# A nanobody against a DUF7683 domain-containing protein

The target is a DUF7683 domain-containing protein from Bacteroidota, possibly a single domain of it. The binder is a 120-residue nanobody.

Target sequence: MKIERIISWFDRRDEGLIGEFNIDFIPLDFLKETFRPPIEDPLMYNPYDINIAESEILKKYVDIEFEFDKYIYQIDCFQA

Starting nanobody: EVQLVESGGGVVQPGGSLRLSCAASGFTLGDYDAYWYRQAAGIERELIAAIARTGATGYVDSVKGRFTISRDNSENTMYLQMNSLRAEDTGLYYCATIYRDSSGRRYDYWGQGTLVTVSS

Modelled complex:
């Protein structure tokens, strides 16, 4: 099964999808250390919110300027 | 017609440098996130570098510090500067754009690839 991992962000007012950015260059183990998935989701197939703490850790791999007052950010996983 | 065309591949010695280009036609490249992938023989295509429409960048660990992705919007072209090349960088390099519209419809556009061979 081929999967893709992305950062998705949504407008806080209407929850409309604003953008996506592929992050398959980030190792899964790094994401697991950052987001601490529950035991029932060991491969992080579910979405995970990115808040200020996670955004600072993610700067090791991406230089995204997060605008949390405007957007909700998540790590999402899609089957490609 | 939407097209991405890679160029700049070739044969180079270890430690050498190459600059790959990805010229876009039929659309404005800077309105989309763009990516470089590479594929060595017998291996799945690997995402190695990304540039968001905002200019944010990201790299896989194996190329970080050696490769630089950039975009020149006046030329509608994306670049990959590859320095300190190693034998394991040998492969077919593709540029791509991946985009979803407001209805969720996905658009994938890929170039044909340009071959990079690093050998002594």
């Amino acid at each position: 099964m081929k999967i893709e991992r992305i950062i998705s962000w949504f407008d806080r007012r209407d929850e409309g999808l604003i953008g996506e950015f592929n992050i398959d260059f980030i190792p899964l183990d790094f994401l697991k250390e950052t987001f601490r998935p529950p035991i029932e989701d060991p491969l992080m197939y579910n979405p995970y919110d990115i808040n200020i703490a996670e955004s600072e850790i993610l700067k090791k791999y991406v230089d995204i300027e997060f605008e949390f007052d405007k957007y909700i950010y998540q790590i999402d996983c899609f089957q490609a | 017609e939407v097209q991405l065309v890679e160029s700049g591949g070739g044969v180079v010695q270890p430690g050498g440098s190459l600059r790959l280009s990805c010229a876009a036609s039929g659309f404005t490249l800077g309105d989309y996130d763009a990516y470089w992938y590479r594929q060595a023989a017998g291996i799945e295509r690997e995402l190695i570098a990304a540039i968001a429409r905002t200019g944010a960048t990201g790299y896989v660990d194996s190329v970080k510090g050696r490769f630089t992705i950039s975009r020149d919007n006046s030329e509608n072209t994306m670049y990959l500067q590859m320095n300190s090349l190693r034998a394991e960088d040998t492969g077919l390099y593709y540029c791509a754009t991946i985009y979803r519209d407001s209805s969720g419809r996905r658009y994938d556009y890929w170039g044909q690839g340009t071959l990079v061979t690093v050998s002594s």

Numbering runs sequentially along each chain and follows no antibody scheme. All structures and outcomes here are computational predictions, and none is measured.

The site on the target combines strand residues (Glu4, Glu20, Phe21 and Asn22), helix residues (Lys60 and Tyr61) and loop residues, including Asp24, Phe25, Asp63 and Ile64. The nanobody meets it with its three binding loops, CDR1 to CDR3, and part of its framework. Each trial edits the current lead, the best design so far, and is judged against it.

## CDR3 and the target's strands

Trial 1 makes R106S in CDR3, where Arg106 forms a salt bridge with target Glu4. Swapped into the current lead, the edit is predicted to impair binding severely. The variant cannot be placed on the target with confidence, probably because a short, neutral serine cannot replace arginine's charge pairing.

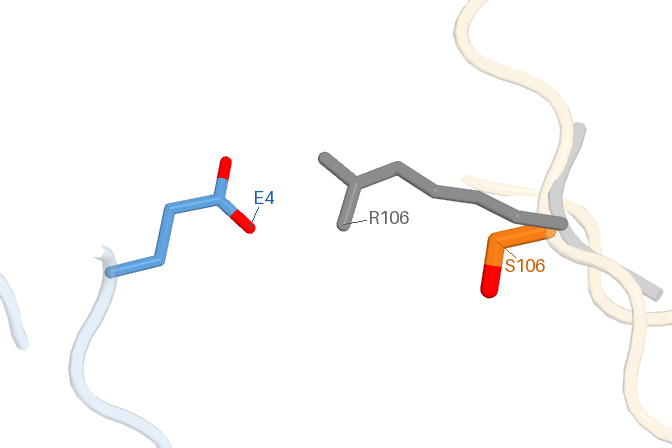
R106S near target Glu4, with the variant laid onto the earlier pose, the old side chain gray, the new one orange and the target blue. These views use one predicted model apiece and draw its polar contacts as dashes; the discussion ignores those that don't recur across predictions.

Trial 2 makes I98F, replacing a CDR3 isoleucine that has no steady contact with the target. With this edit, predicted affinity rises, and the variant becomes the current lead. Phe98 only grazes target Asn22, too little contact to explain the gain.

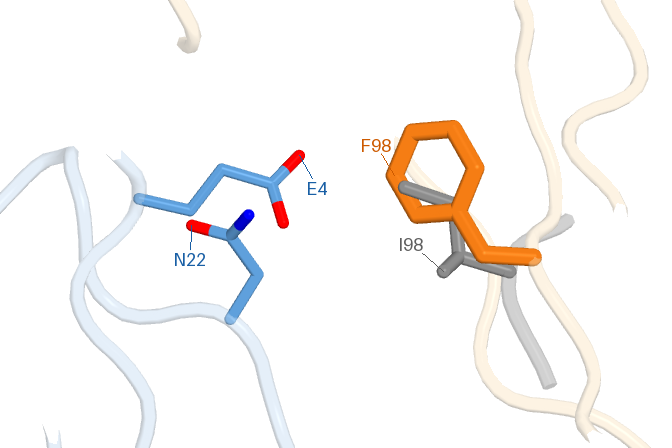
I98F, with target Glu4 and Asn22.

Trial 3 returns to the arginine paired with target Glu4, making R106G. The variant is expected to bind far more weakly than the current lead, and it has no reliable pose. Glycine, like serine, lacks both reach and charge, so these single edits together suggest that the salt bridge is an anchor.

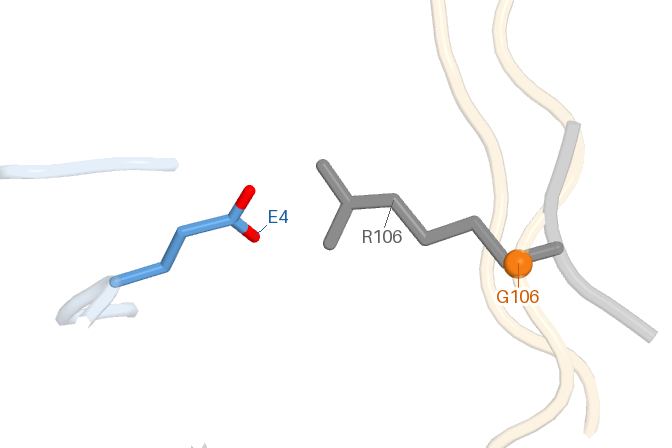
R106G, with target Glu4.

## CDR2, CDR1 and the surface around target Phe21

Trial 4 combines A56K, T57Y and G58M in CDR2. Ala56 rests against target Asp63 and Ile64, Thr57 hydrogen-bonds backbone to backbone with that aspartate, and Gly58 brushes target Phe25 and Tyr61. The variant is modelled as binding far less strongly than the current lead. No dependable pose emerges. Backbone pairing requires the chains to lie close, which may leave no room for three larger side chains.

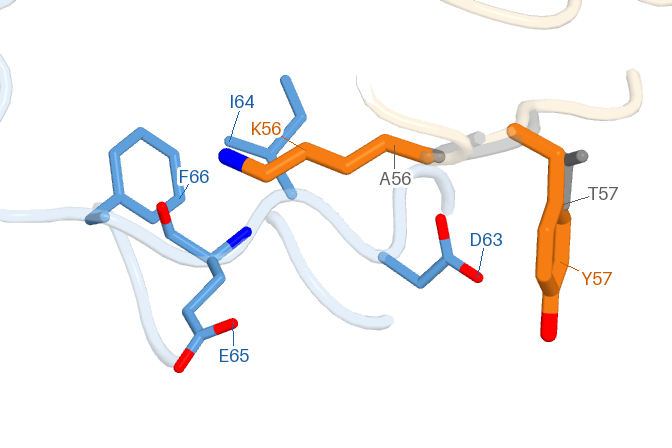
A56K and T57Y laid onto the earlier pose, with target Asp63, Ile64, Glu65 and Phe66.

Trial 5 pairs D33N in CDR1 with T54D in CDR2. Asp33 lies against target Phe21, while Thr54 has no lasting contact. The pair strengthens the predicted interaction, and both edits are carried forward. Asn33 keeps the Phe21 contact and adds a hydrogen bond to the backbone of target Glu20, while Asp54 finds no partner. An amide can donate a hydrogen bond where a charged carboxylate cannot, and it avoids repelling the glutamate. That makes D33N the likelier contributor, although the trial does not separate the edits.

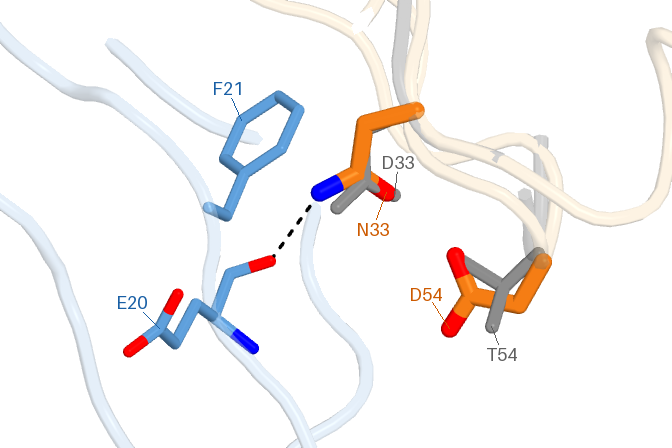
D33N and T54D, with target Glu20 and Phe21.

Trial 6 makes N33R and R106Y. Asn33 contacts target Glu20 and Phe21, and Arg106 pairs with target Glu4. Introduced into the current lead, the edits sharply impair computed binding, leaving the nanobody's position uncertain. Losing Arg106 could be enough by itself, so little can be concluded about arginine at position 33.

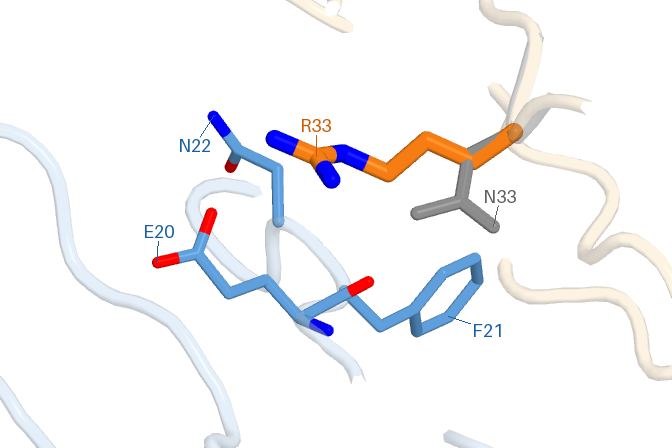
N33R laid onto the earlier pose, with target Glu20, Phe21 and Asn22.

Trial 7 makes D31N at a CDR1 position with no steady target contact. Predicted affinity stays about where it was, and the edit is not kept. Asn31 is no more engaged than the aspartate, which suggests that removing a negative charge does little when it sits away from the target.

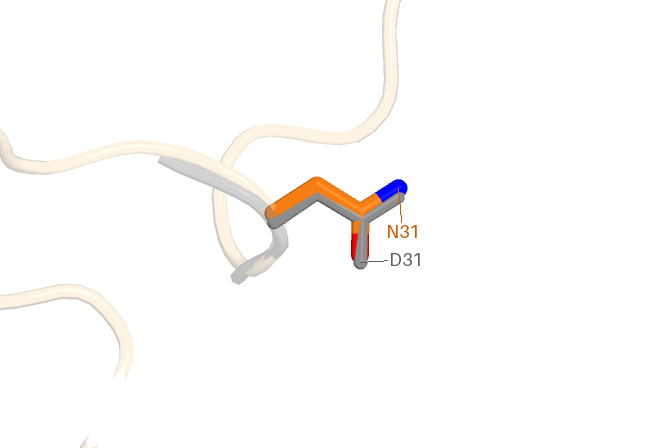
D31N, with no target residue close enough to be drawn.

Trial 8 makes G58S, at the glycine that lightly touches target Phe25 and Tyr61. The variant is expected to show far weaker binding than the current lead, and it settles into no convincing pose. Even a small side chain may crowd the target's rings, or the loop may need a backbone shape that glycine adopts most easily. Either reading also fits the methionine in trial 4.

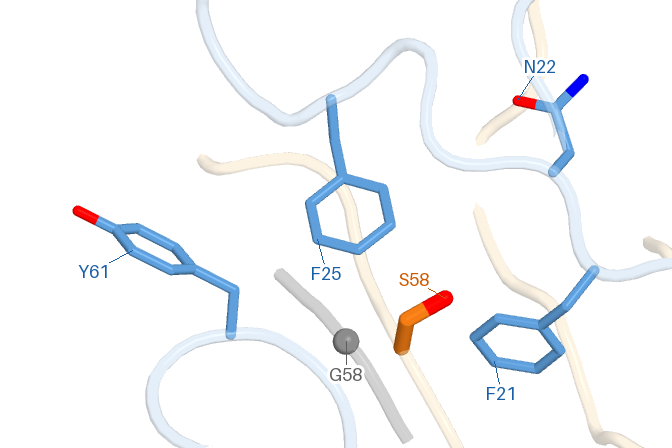
G58S, with target Phe21, Asn22, Phe25 and Tyr61.

Trial 9 combines Y35I and R100Y. Tyr35 sits against target Asn22 and hydrogen-bonds to its backbone. Arg100 lies along target Glu20 and Phe78, forming a salt bridge with the glutamate. In the prediction, this variant binds far less strongly than the current lead and cannot be reliably placed. Isoleucine has no hydroxyl and tyrosine no positive charge, so either edit could be responsible.

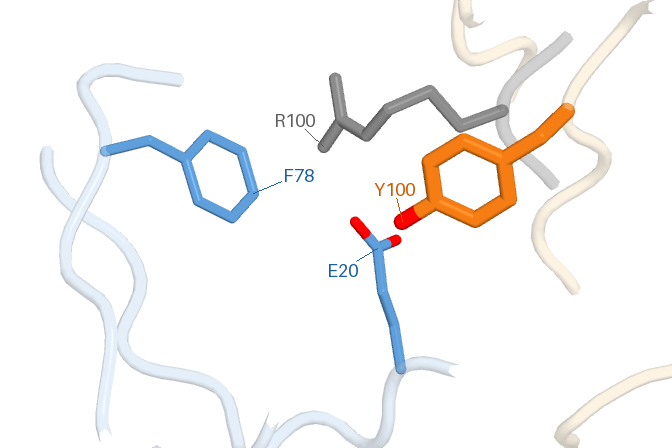
R100Y laid onto the earlier pose, with target Glu20 and Phe78.

Trial 10 makes A56N and T57H, changing the alanine beside target Asp63 and Ile64 and the threonine whose backbone bonds to Asp63. Together they greatly weaken the modelled interaction, and no trustworthy pose remains. Histidine has the same backbone groups as threonine, so the likely difficulty is that the new side chains push those groups out of alignment.

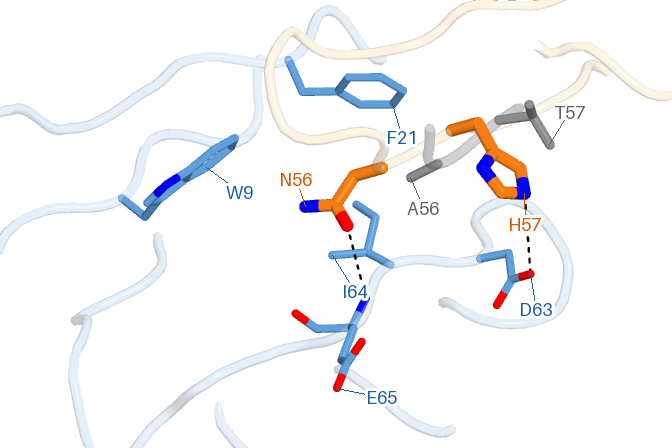
A56N and T57H, with target Trp9, Phe21, Asp63, Ile64 and Glu65.

## The loops around target Glu20 and Asn22

Trial 11 makes the reversions N33D and F98I along with S102Y. Asn33 contacts target Glu20 and Phe21, Phe98 grazes target Asn22, and Ser102 has no regular partner. Placed in the current lead, the edits are predicted to impair binding heavily. Asp33 loses the hydrogen bond and only skims Glu20 and Phe21, Ile98 just reaches target Glu4, and Tyr102 stays unengaged. The binder's Arg100 also switches its salt bridge from Glu20 to Glu4. The reversions plausibly undo earlier gains, though a cost from S102Y cannot be excluded.

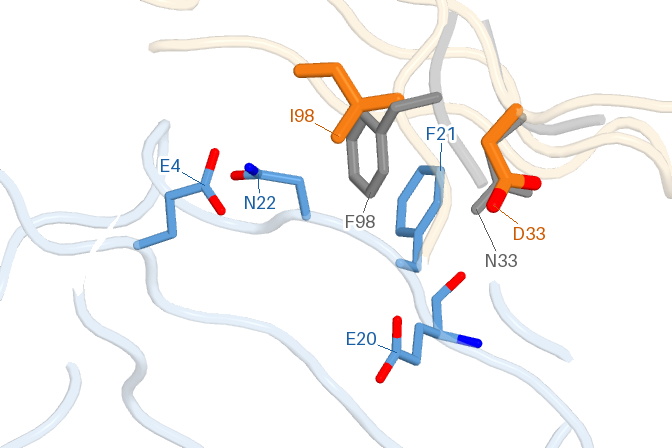
N33D and F98I, with target Glu4, Glu20, Phe21 and Asn22.

Trial 12 makes N33E and Y35M, replacing residues that hydrogen-bond to the target backbone at Glu20 and Asn22, respectively. With these edits, computed affinity falls. Glu33 lies against target Phe21 and Asn22 and bonds to the latter's backbone, while Met35 touches Asn22 without a hydrogen bond. In CDR2, Thr57 gains a hydrogen bond to target Asp63, but Ala56 loses touch with that residue and Ala50 with target Phe25. The new contacts apparently do not make up for the old arrangement.

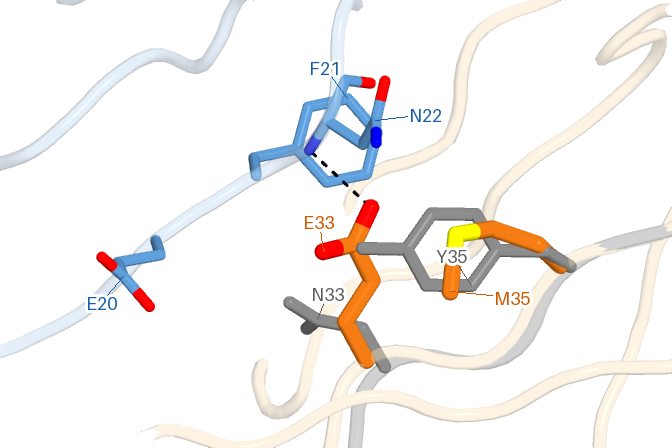
N33E and Y35M, with target Glu20, Phe21 and Asn22.

Trial 13 makes A50M, A52V and A56Y in CDR2. Ala50 meets target Phe21 and Phe25, Ala52 meets Phe21, and Ala56 meets target Asp63 and Ile64. The variant is expected to bind far more weakly than the current lead, and its placement is unresolved. The alanines probably fit because they are small, so added hydrophobic bulk may hold the surfaces apart.

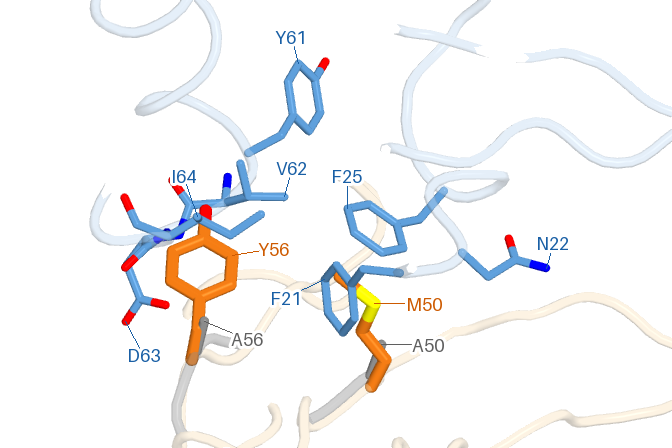
A56Y and A50M laid onto the earlier pose, with target residues including Phe21, Phe25, Asp63 and Ile64.

Trial 14 makes F98R, replacing the ring that grazes target Asn22. The variant is predicted to bind about as strongly as the current lead, which keeps Phe98. Arg98 forms a salt bridge with target Glu4, and the binder's Arg100 gains a hydrogen bond to target Ser8 and contact with target Leu17. More contacts need not mean a better design: the cost of stripping water from charged groups may offset them here.

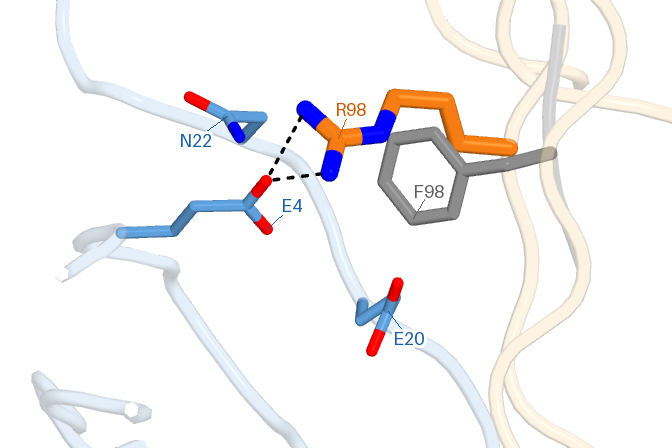
F98R, with target Glu4, Glu20 and Asn22.

## The rim and centre of the interface

Trial 15 combines A56S, Y99F and R105K. Ala56 touches target Asp63 and Ile64, whereas Tyr99 and Arg105 have no steady target contact. These edits greatly weaken the predicted interaction, and no pose is well supported. Serine's hydroxyl may suit the spot beside Ile64 poorly, or the other edits may reshape CDR3, but the contacts do not settle it.

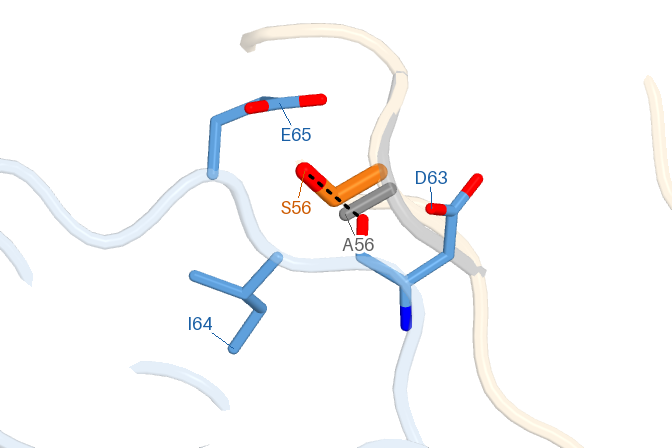
A56S, with target Asp63, Ile64 and Glu65.

Trial 16 combines L29F, D31N and F98S. Leu29 and Asp31 have no steady target contact, and Phe98 brushes target Asn22. Swapped into the current lead, the edits greatly boost predicted binding, and all three are carried forward. None of the new residues holds a contact with the target. Elsewhere, Arg100 gains contact with target Leu17, while Asn33 loses target Phe21 and Ala56 loses target Asp63. These shifts do not explain so large a gain. A change in how CDR1 and CDR3 sit is possible, but no single edit can be credited, and D31N alone makes little difference in trial 7.

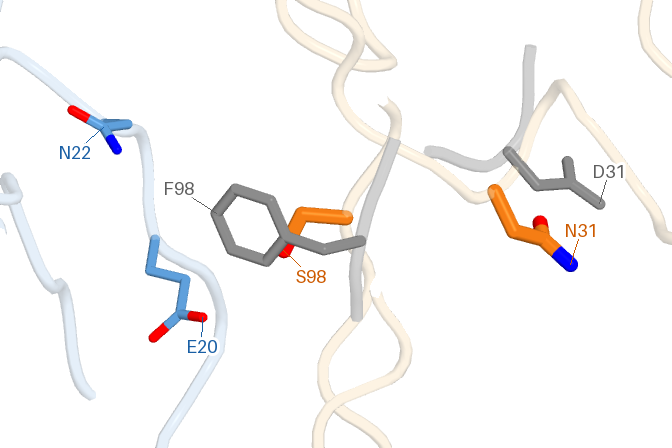
F98S and D31N, with target Glu20 and Asn22.

Trial 17 makes Y35Q, at the tyrosine that rests on target Asn22 and bonds to its backbone. With this edit, modelled affinity falls steeply and the pose becomes uncertain. Glutamine can form hydrogen bonds too, so tyrosine probably offers more than polarity: its rigid ring supplies a packing surface and holds the hydroxyl at the necessary distance.

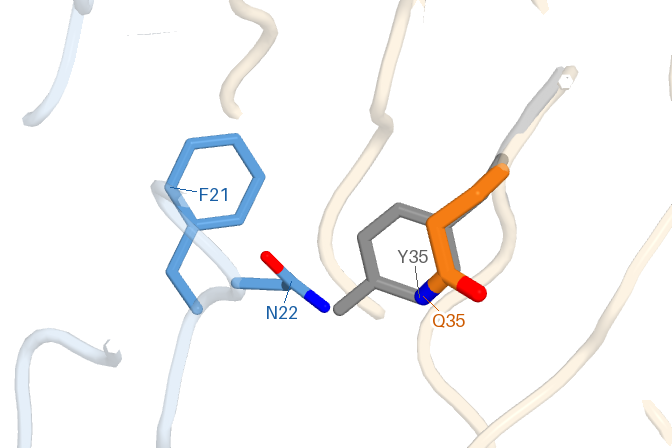
Y35Q, with target Phe21 and Asn22.

Trial 18 makes N33D and R105K. Asn33 bonds to the backbone of target Glu20, and Arg105 has no regular partner. The variant is expected to show weaker binding than the current lead. Asp33 merely skims Glu20, and Lys105 remains unengaged. The lost hydrogen bond is the likelier cause, in keeping with trials 5 and 11, though position 33 is never edited alone.

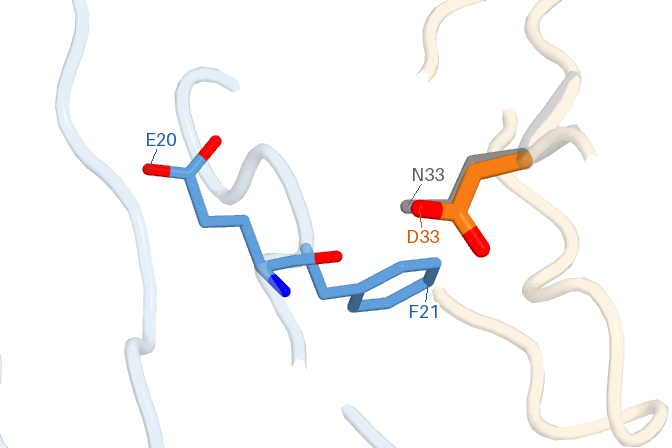
N33D, with target Glu20 and Phe21.

Trial 19 makes N33P, Y35F and R106Y, at residues that engage target Glu20, Asn22 and Glu4, respectively. The variant is computed to bind far less strongly than the current lead and has no credible pose. It gives up an amide, a hydroxyl and a positive charge at once, and any of those losses may contribute.

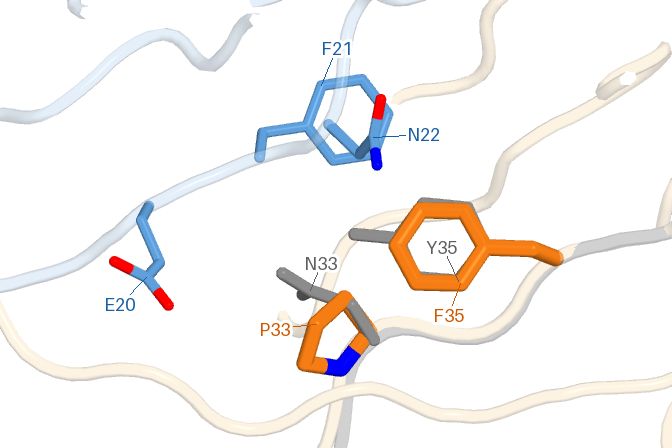
Y35F and N33P laid onto the earlier pose, with target Glu20, Phe21 and Asn22.

## The whole interface

The best design overall comes from trial 16 and differs from the start by L29F, D31N, D33N, T54D and I98S. Its interface is modelled with confidence, and its predicted binding is far stronger than the starting nanobody's.

Final nanobody: EVQLVESGGGVVQPGGSLRLSCAASGFTFGNYNAYWYRQAAGIERELIAAIARDGATGYVDSVKGRFTISRDNSENTMYLQMNSLRAEDTGLYYCATSYRDSSGRRYDYWGQGTLVTVSS

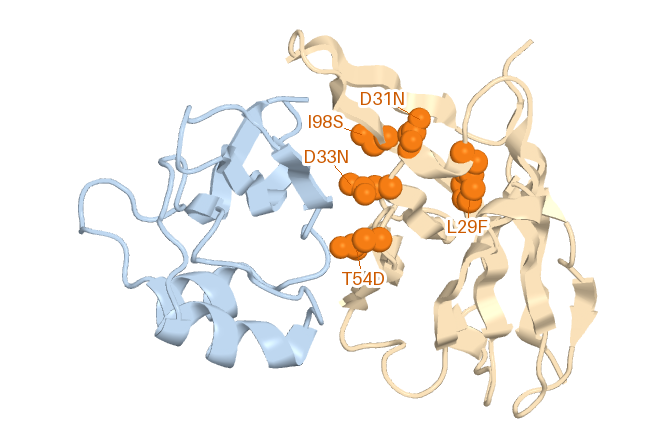
The final complex, with the target pale blue, the binder pale orange and the side chains that differ from the start as orange spheres.

The predictions favor a binder that meets the target's acidic strands with long, positive side chains: Arg106 for target Glu4 and, on less direct evidence, Arg100 for target Glu20. They also favor neutral hydrogen-bonding partners for the target's backbone, with Tyr35 at Asn22 and, judging from combined edits, Asn33 at Glu20.

In CDR2 they favor small residues. Ala50, Ala52, Ala56 and Gly58 fit against a target surface that includes Phe21, Phe25 and Ile64, while the backbone of Thr57 pairs with target Asp63. The framework's Leu47, Val60, Asp61 and Lys64 complete the interface, though no trial tests them.

Edits to avoid are those that remove Arg106, replace Tyr35 or Gly58, or enlarge the contacting CDR2 residues, and probably those that put an acid at binder position 33. Positions with little direct contact, such as 29, 31, 54 and 98, offer the most room for change in these predictions, provided the central contacts stay in place.